# Designing a minibinder for a Nonomuraea anti-sigma factor

The target is an anti-sigma regulatory factor (Ser/Thr protein kinase) from Nonomuraea.

Target sequence: MTWSFTRADARHLRRSLATHVAGRGLSGVRCAEFVLAVHEGVMNVVEHGGGAGRVRLWRARHLLCCEISDGGPGIPTQCLDRAGMPGPDGECGRGLWLMDQLTDTVTVTSGLQGTVIQISVRLPA

Starting binder: QLSSSYLSADALGFYKGALEIAKAKDPNSQIAKILKERVREILKANPNAPKDEEERKKYLKLVQ

A model of the two together, with the target as the first chain:
Amino acid sequence: MTWSFTRADARHLRRSLATHVAGRGLSGVRCAEFVLAVHEGVMNVVEHGGGAGRVRLWRARHLLCCEISDGGPGIPTQCLDRAGMPGPDGECGRGLWLMDQLTDTVTVTSGLQGTVIQISVRLPA
Amino acid sequence: QLSSSYLSADALGFYKGALEIAKAKDPNSQIAKILKERVREILKANPNAPKDEEERKKYLKLVQ
């Protein structure tokens, strides 16, 4: 599943994503947490990626995976430090931190060619 | 300034639901703290949302 989005589409994307995540074997609290994680990633792209991007959702065996990407100028360096607690000036990094807490894996590649955020969670056996 | 997409009144119910889940797991967690801040910022940026004043009071109590 792939969605292209702009700043105006964020609400519709969130609702559509919830339906598709539930249909791919993630339910209840875990579904809500995954959707929150993707939402935070989309908002980072909207804030820092030029206002347009793409979300891709797929299942790889026992993993549910999501990729959020854009072709914009990249995420500021201070937002890429997802390992620590947010500091007084770390508000843009709080979204990435939250994604990491709510999912099993978060990877971020960002530069002048754009940003790719990938998240994954293990599905129940 | 946070973007209007973070501060949209439409996201208010979404973040409230997420906060309730986080508080049920651990009300003092950093996750719950961040989600309270998201709700506070939405309420601040949208002084007329939700339209029902009693409902708005419930949100304000939730994040105090």
């Amino acid at each position: 599943m792939t969605w292209s989005f702009t700043r105006a589409d964020a609400r519709h994307l969130r609702r559509s994503l919830a339906t598709h995540v539930a249909g791919r074997g993630l339910s209840g609290v875990r579904c809500a947490e995954f959707v929150l994680a993707v939402h935070e990633g989309v908002m980072n792209v909207v804030e820092h990626g030029g206002g347009a991007g793409r979300v891709r959702l797929w299942r790889a065996r026992h993993l549910l995976c999501c990729e959020i990407s854009d072709g914009g100028p990249g995420i500021p360096t201070q937002c890429l430090d997802r390992a620590g607690m947010p500091g007084p000036d770390g508000e843009c990094g709080r979204g990435l931190w939250l994604m990491d807490q709510l999912t099993d894996t978060v990877t971020v590649t960002s530069g002048l060619q754009g940003t790719v955020i990938q998240i994954s969670v293990r599905l129940p056996a | 300034q946070l973007s209007s997409s973070y501060l949209s009144a439409d996201a208010l119910g979404f973040y409230k639901g997420a906060l309730e889940i986080a508080k049920a797991k651990d009300p003092n967690s950093q996750i719950a703290k961040i989600l309270k801040e998201r709700v506070r910022e939405i309420l601040k940026a949208n002084p007329n949302a939700p339209k029902d004043e009693e409902e708005r009071k419930k949100y304000l109590k939730l994040v105090q």

Every structure and change in binding described here is a computational prediction, not a laboratory observation.

## 1. F14M, Y15F and E37D

What happens when the binder takes F14M and Y15F in helix 1, with E37D in helix 2?

Result: The design is far inferior by the score, so the start remains the running best. Originally, binder F14 nestles among target R14, V35, L36 and H39, binder Y15 hydrogen-bonds to target H39 and E40, and binder E37 pairs with target R94. The variant cannot be placed reliably. Though conservative, these substitutions remove a ring, a hydroxyl and some reach, any of which could matter.

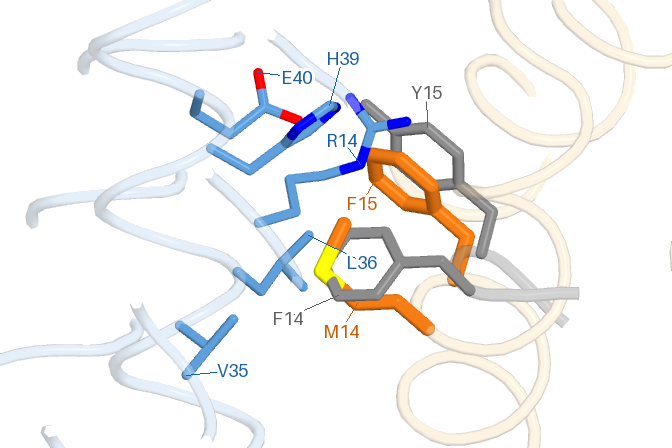
F14M and Y15F, with old side chains in gray and new ones in orange, beside target R14, V35, L36, H39 and E40 in blue. Throughout, dashed lines are the polar contacts of just the one model drawn; only those that persist from model to model count as bonds in the text.

## 2. A18Q, E41L and K58F

How does the binder fare with A18Q, E41L and K58F, one in each helix?

Result: These substitutions are expected to help, and the design becomes the running best. Binder A18 only grazes target L36, whereas Q18 rests against target A32 and L36 and hydrogen-bonds to the A32 backbone. Binder R38 also gains a salt bridge to target E91. Positions 41 and 58 make no lasting contact here, so glutamine's reach and amide are the likeliest explanation, though its effect is not isolated.

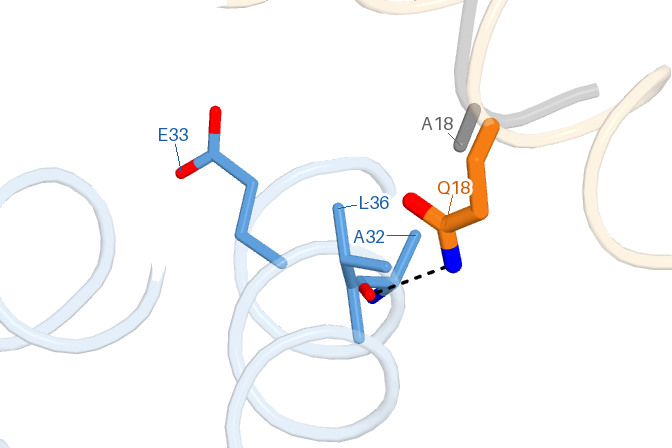
A18Q beside target A32, E33 and L36.

## 3. F14Q and I31Y

Suppose F14Q removes one aromatic ring while I31Y adds another: what follows?

Result: The pair is predicted to be very harmful and is dropped. In the running best, binder F14 covers the patch around target V35 and L36, and binder I31 meets target W97, L98 and Q101. No dependable arrangement emerges for the variant. Glutamine may be too polar for the first site, or tyrosine too bulky for the second.

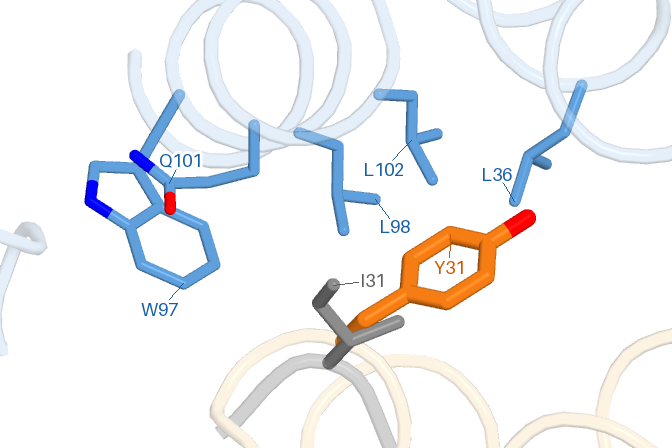
I31Y, laid onto the earlier design's pose, near target W97, L98, Q101 and L102.

## 4. Y6V, D10W and I34Q

What would you expect from combining Y6V, D10W and I34Q?

Result: By the score, this design is far inferior, and the running best stands. Before the change, binder Y6 hydrogen-bonds to target E40 and touches M43, binder D10 pairs with target R11 and R14, and binder I34 lies against target M85, R94, W97 and L98. The variant's placement is uncertain, and lost charge pairing and lost nonpolar contact are both plausible causes.

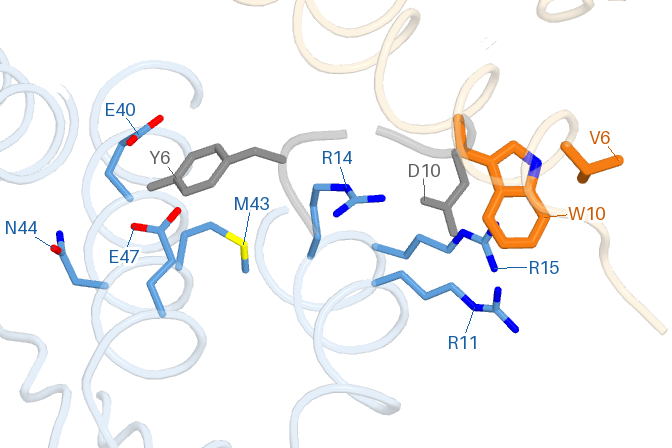
D10W and Y6V, overlaid on the earlier pose, with target R11, R14, E40 and M43.

## 5. A11Y and E54I

Do A11Y in helix 1 and E54I in helix 3 make a difference?

Result: They are predicted to be helpful, and both enter the running best. Binder A11 scarcely reaches target R14. Y11 spreads across target R11, H39 and M43 and hydrogen-bonds to the R11 backbone, although binder Y15 loses its hydrogen bond to target E40. The ring may add useful surface. Position 54 has no persistent contact either way, but an indirect contribution remains possible.

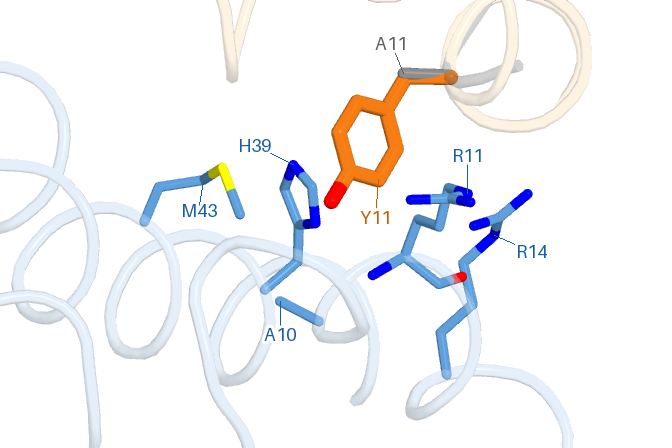
A11Y among target R11, R14, H39 and M43.

## 6. Q18L and K25N

How does helix 1 respond to Q18L and K25N?

Result: The substitutions are expected to hurt badly, and neither is kept. Binder L18 touches target E33 and L36, but its side chain cannot make glutamine's hydrogen bond to the target A32 backbone. The shorter, neutral N25 gives up lysine's salt bridge to target E33. The binder shifts, and its Y11 leaves target M43, suggesting that these polar links help position the helix.

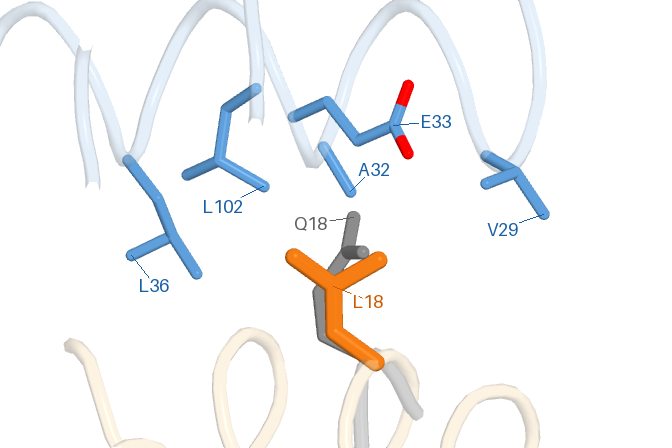
Q18L, with the old binder laid onto the new pose, near target A32, E33 and L36.

## 7. S3F, Q18I and Q30M

What if three polar side chains turn nonpolar through S3F, Q18I and Q30M?

Result: The design is inferior by the score and is set aside. Binder F3 loses serine's hydrogen bond to target E47, and binder I18 touches target A32 without bonding to its backbone. Binder M30 keeps the contact with target W97 and adds Q101. Other contacts rearrange, including a new salt bridge from binder D52 to target R11, but the gains seem not to repay the lost hydrogen bonds.

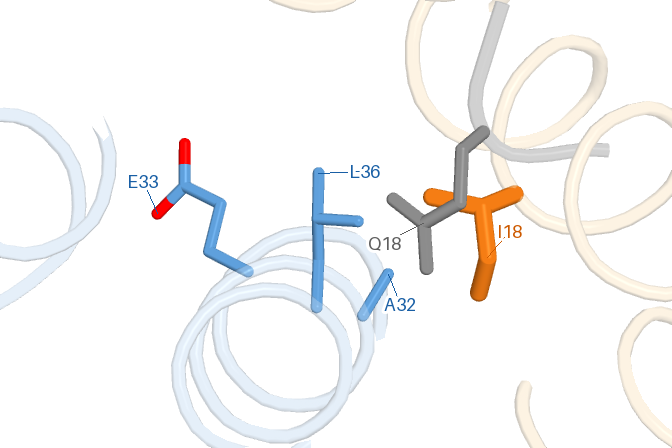
Q18I next to target A32, E33 and L36.

## 8. L2K, I21W and I31Y

Where do L2K, I21W and I31Y take the design?

Result: Together they are predicted to be very harmful, leaving the running best unchanged. Binder L2, I21 and I31 ordinarily touch target E91, V29 and L98, respectively, and the variant finds no convincing placement. The larger rings may not fit where isoleucine does. I31Y also appears in design 3, but it is accompanied both times, so the blame stays uncertain.

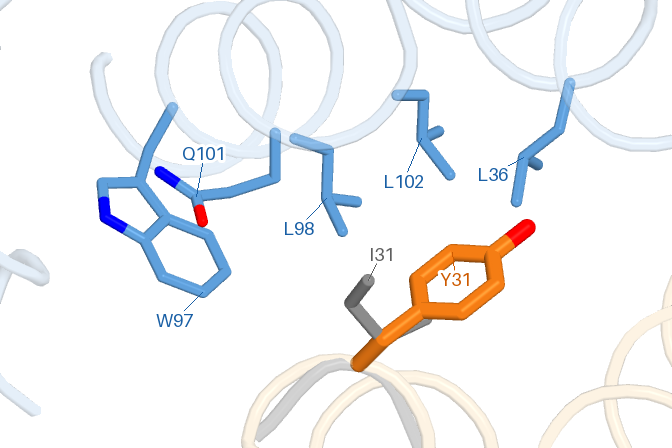
I31Y, superimposed on the earlier pose, beside target L36, W97, L98 and L102.

## 9. D10Q, F14Q and R38N

What comes of introducing neutral amides with D10Q, F14Q and R38N?

Result: This set is expected to hurt greatly and is discarded. It removes the charges that pair binder D10 with target R11 and binder R38 with target E40, along with the ring that covers target V35 and L36. Amides can supply neither salt bridges nor a broad nonpolar face, which may explain why no trustworthy complex emerges.

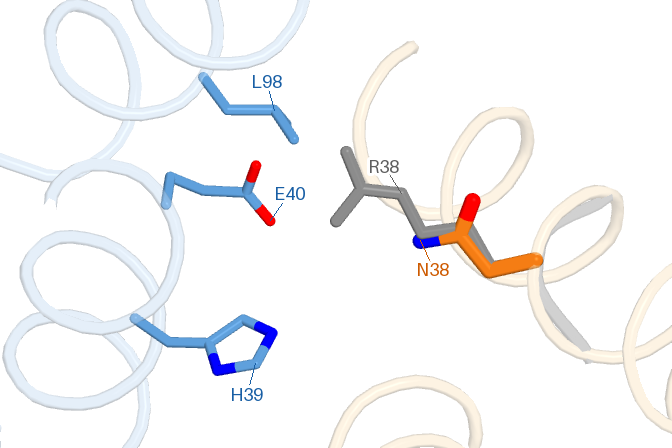
R38N, laid onto the earlier pose, with target H39, E40 and L98.

## 10. Y6W and L35F

How does the interface take the larger side chains of Y6W and L35F?

Result: The design is far inferior to the running best by the score and goes no further. Binder Y6, in the opening loop, lies against target M43 and E47, while binder L35 meets target L36. With both enlarged, the binder's position becomes unreliable. Crowding is a reasonable guess, though there are no new contacts to confirm it.

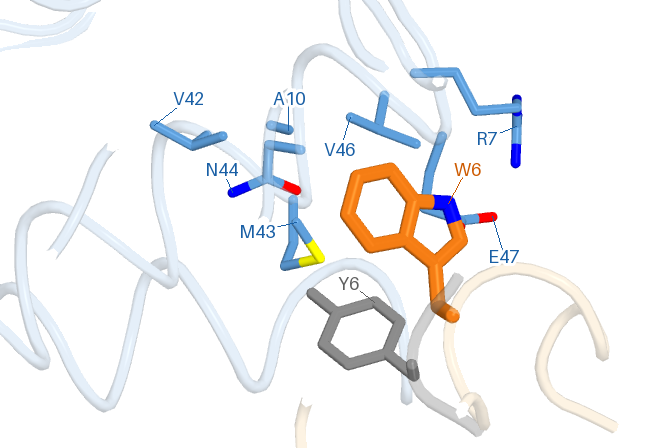
Y6W, placed on the earlier pose, near target M43, N44, V46 and E47.

## 11. S3M and L35D

What is the effect of pairing S3M with L35D?

Result: The predicted effect is very harmful, so both are dropped. Binder S3 offers a hydrogen bond to target E47 that methionine's side chain cannot make, and L35D puts a charge where leucine meets target L36. The variant has no well-defined docking position. Stripping water from a carboxylate beside a nonpolar residue is costly and could be responsible.

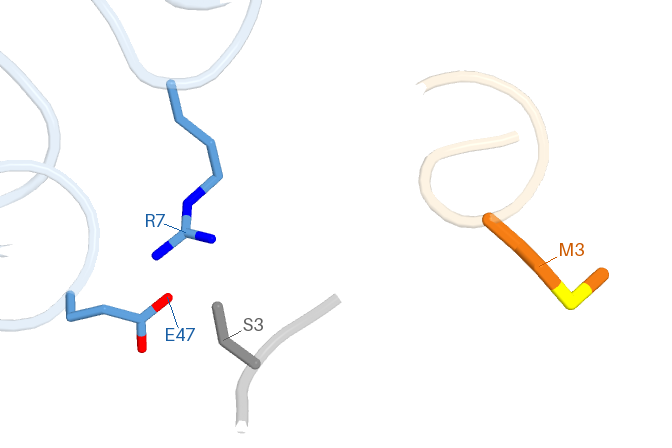
S3M, overlaid on the earlier pose, beside target R7 and E47.

## 12. D10Y and Y11D

What if neighbouring side chains trade places, through D10Y and Y11D?

Result: The swap is expected to hurt and is not adopted. Binder Y10 still touches target R11, and binder D11 takes over the charge pairing, reaching target R11 and R14. However, the relocated tyrosine no longer covers target H39 and M43, and binder Q18 loses its close fit against target A32. Preserving the salt bridge is apparently not enough.

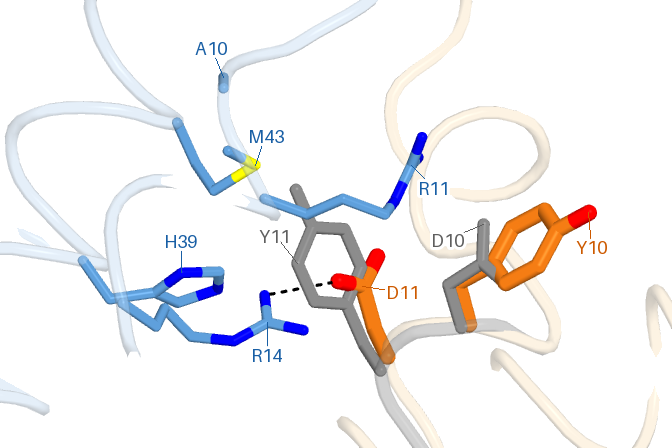
Y11D and D10Y with target R11, R14, H39 and M43.

## 13. K25S and Q30M

How does a design with K25S and Q30M compare?

Result: It is far inferior by the score, and the running best holds. Binder S25 merely brushes target V29, and the salt bridge to target E33 is gone. Binder M30 retains target W97 and picks up M85, which binder I34 lets go. As in design 6, a large setback accompanies the loss of K25, pointing to its long, charged side chain without proving the case.

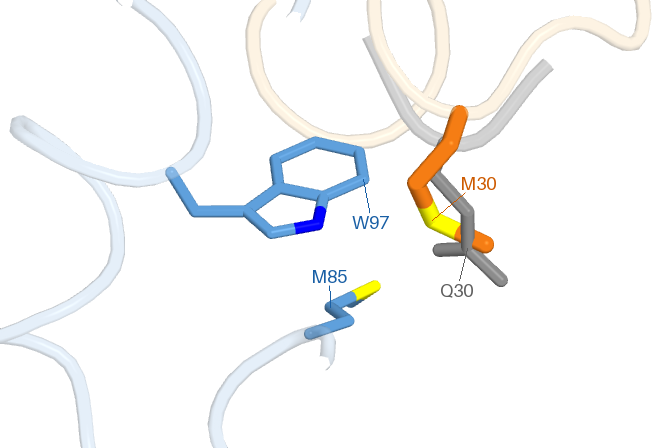
Q30M beside target M85 and W97.

## 14. I34L and R38Y

What do I34L and R38Y do for helix 2?

Result: They are predicted to be harmful and are left behind. Binder L34 meets the same target residues as isoleucine: M85, R94, W97 and L98. Binder Y38 exchanges arginine's salt bridge to target E40 for glancing contact with E40, R94 and G95. That exchange may be the cost, although leucine's different branching could also matter.

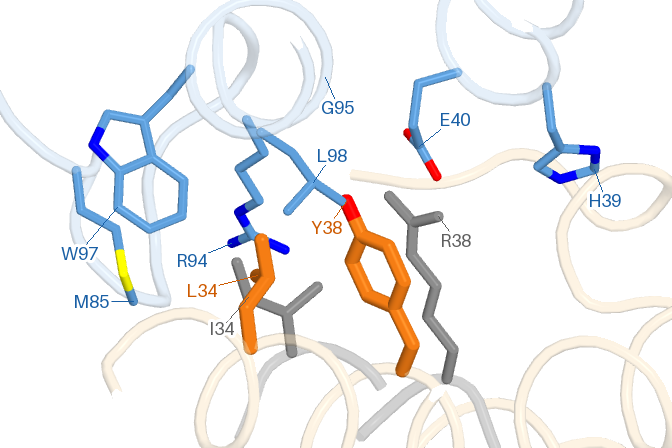
I34L and R38Y among target E40, M85, R94, W97 and L98.

## 15. F14I and I31W

Both F14I and I31W keep their sites hydrophobic, so what would you predict?

Result: The pair is expected to hurt severely and is rejected. In the running best, binder F14 fits among target R14, V35, L36 and H39, and binder I31 touches target L98. The variant cannot be docked with any certainty. Shape seems to count at one or both sites: isoleucine lacks phenylalanine's flat face, and tryptophan needs much more room than isoleucine.

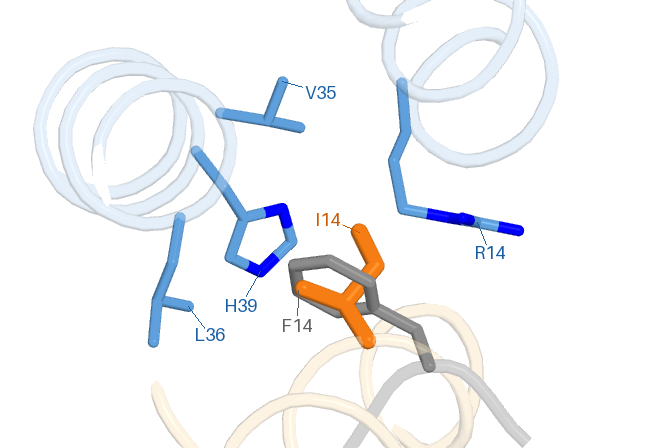
F14I with target R14, V35, L36 and H39.

## 16. F14E and L35M

What happens with an acid from F14E and a flexible side chain from L35M?

Result: By the score the design is far inferior, so nothing carries forward. Binder E14 forms a salt bridge with target R14 and touches A32 and L36, but abandons V35 and H39. Binder residue 35 moves from target L36 to L102. The whole binder shifts, breaking the hydrogen bonds from its Y15 to target H39 and its Q18 to target A32. A new charge pair appears to be poor compensation for that rearrangement.

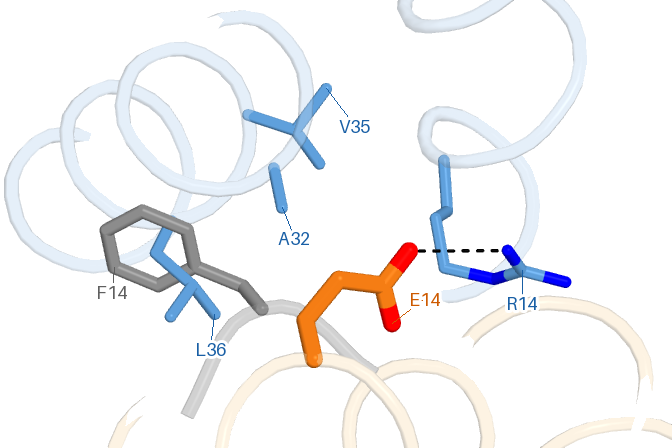
F14E, with the old binder laid onto the new pose, near target R14, A32, V35 and L36.

## 17. L2M and R38I

Which way do L2M and R38I move the design?

Result: They are predicted to be harmless but bring no clear gain, so the running best stays. Binder residue 2 leaves target E91 and just skims G90. Binder I38 loses the salt bridge to target E40 but leans against R94, while binder Y15 regains its hydrogen bond to E40. Binder D52 also replaces D10 as the partner of target R11. Such compensation may make R38 dispensable.

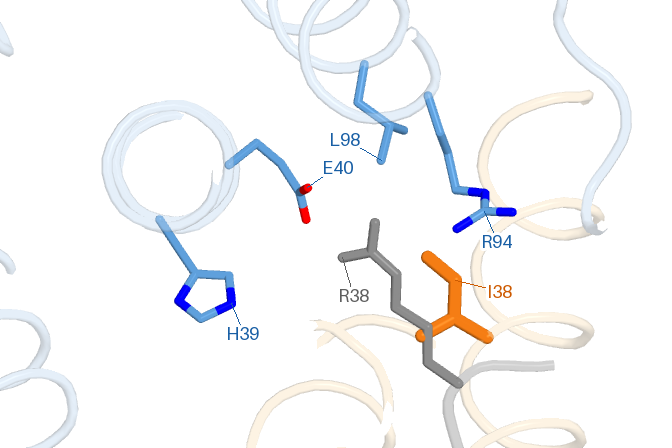
R38I near target H39, E40, R94 and L98.

## 18. Y11L and I31K

What should we expect of Y11L together with I31K?

Result: This combination is predicted to be very harmful and is not retained. Binder L11 touches target R14 and H39 but lacks tyrosine's hydrogen bond. Binder K31 still meets target L98, adds L102 and pairs with E33, yet binder I34 loses target M85 and L98. A charge among the target's leucines may disturb this nonpolar patch even when it finds a partner.

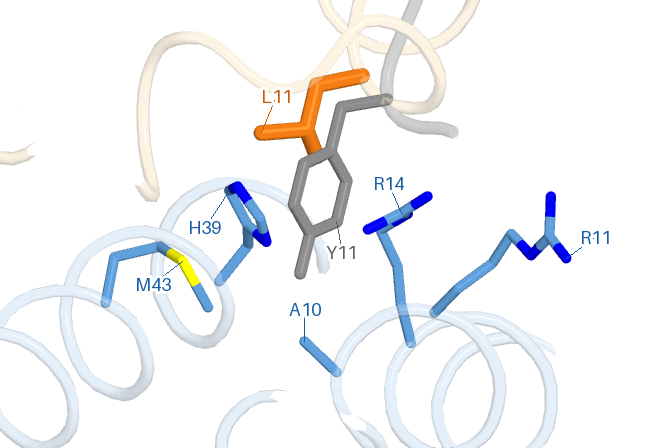
Y11L beside target R11, R14, H39 and M43.

## 19. Y11A and R56K

How does the binder fare when Y11A restores alanine, alongside R56K in helix 3?

Result: The design is superior by the score and becomes the running best. Binder A11 gives up tyrosine's hydrogen bond and broad contact, only grazing target R14 and H39. Meanwhile, binder S5 settles against target E47, binder Y6 hydrogen-bonds to target N44, and binder D10 gains a backbone hydrogen bond with target R11. Position 56 has no stable contact before or after.

Alanine may let its neighbours settle more favorably. Yet the opposite substitution accompanies a gain in design 5, and each comes with a helix 3 change, so the contacts do not settle which residue suits position 11.

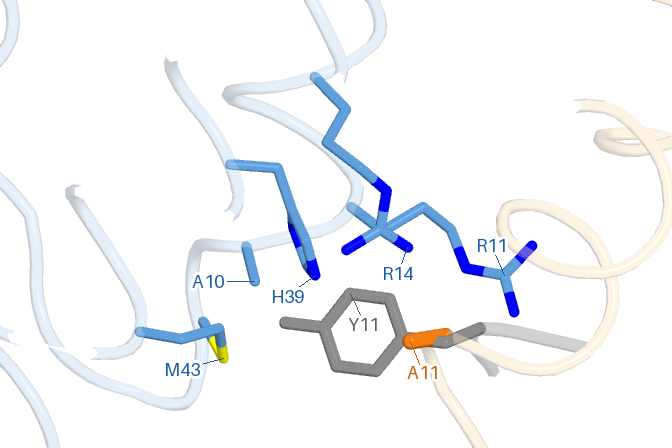
Y11A among target R11, R14, H39 and M43.

## The resulting binder

Design 19 is the overall best, far superior to the start by the score. It carries A18Q, E41L, E54I, R56K and K58F.

Final binder: QLSSSYLSADALGFYKGQLEIAKAKDPNSQIAKILKERVRLILKANPNAPKDEIEKKFYLKLVQ

In its confidently modelled complex, helix 3 also joins the interface. Binder E55 pairs with target R14, binder F58 lies on target R15 and A18, and binder Y59, L62 and V63 together cover target G28, V29, C31, A32 and V35.

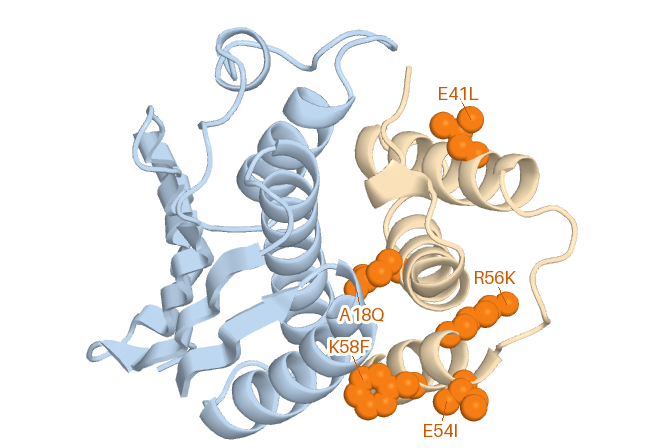
The whole final complex, with the target in pale blue, the binder in pale orange and side chains that differ from the start as orange spheres.

## What this target wants

Because the substitutions come in groups, preferences at single positions are inferences. The predictions favor a nonpolar centre: a phenyl ring at binder position 14 against target V35, L36 and H39, leucine at 35 beside target L36, and isoleucines at 31 and 34 on the patch around target W97 and L98.

Around that centre, they favor well-placed polar groups: glutamine at 18 for the target A32 backbone, lysine at 25 for target E33, and aspartate at 10 for target R11 and R14. Tyrosines at 6 and 15 combine ring contact with hydrogen bonds along the target helix from H39 to N44. Binder position 11 accepts alanine or tyrosine, and position 38 appears to tolerate isoleucine in place of arginine.

The predictions disfavor designs that replace binder F14, put rings or charges at 31 or 35, or remove the polar links at 18 and 25. An added contact seldom helps in these models when an established one is sacrificed for it.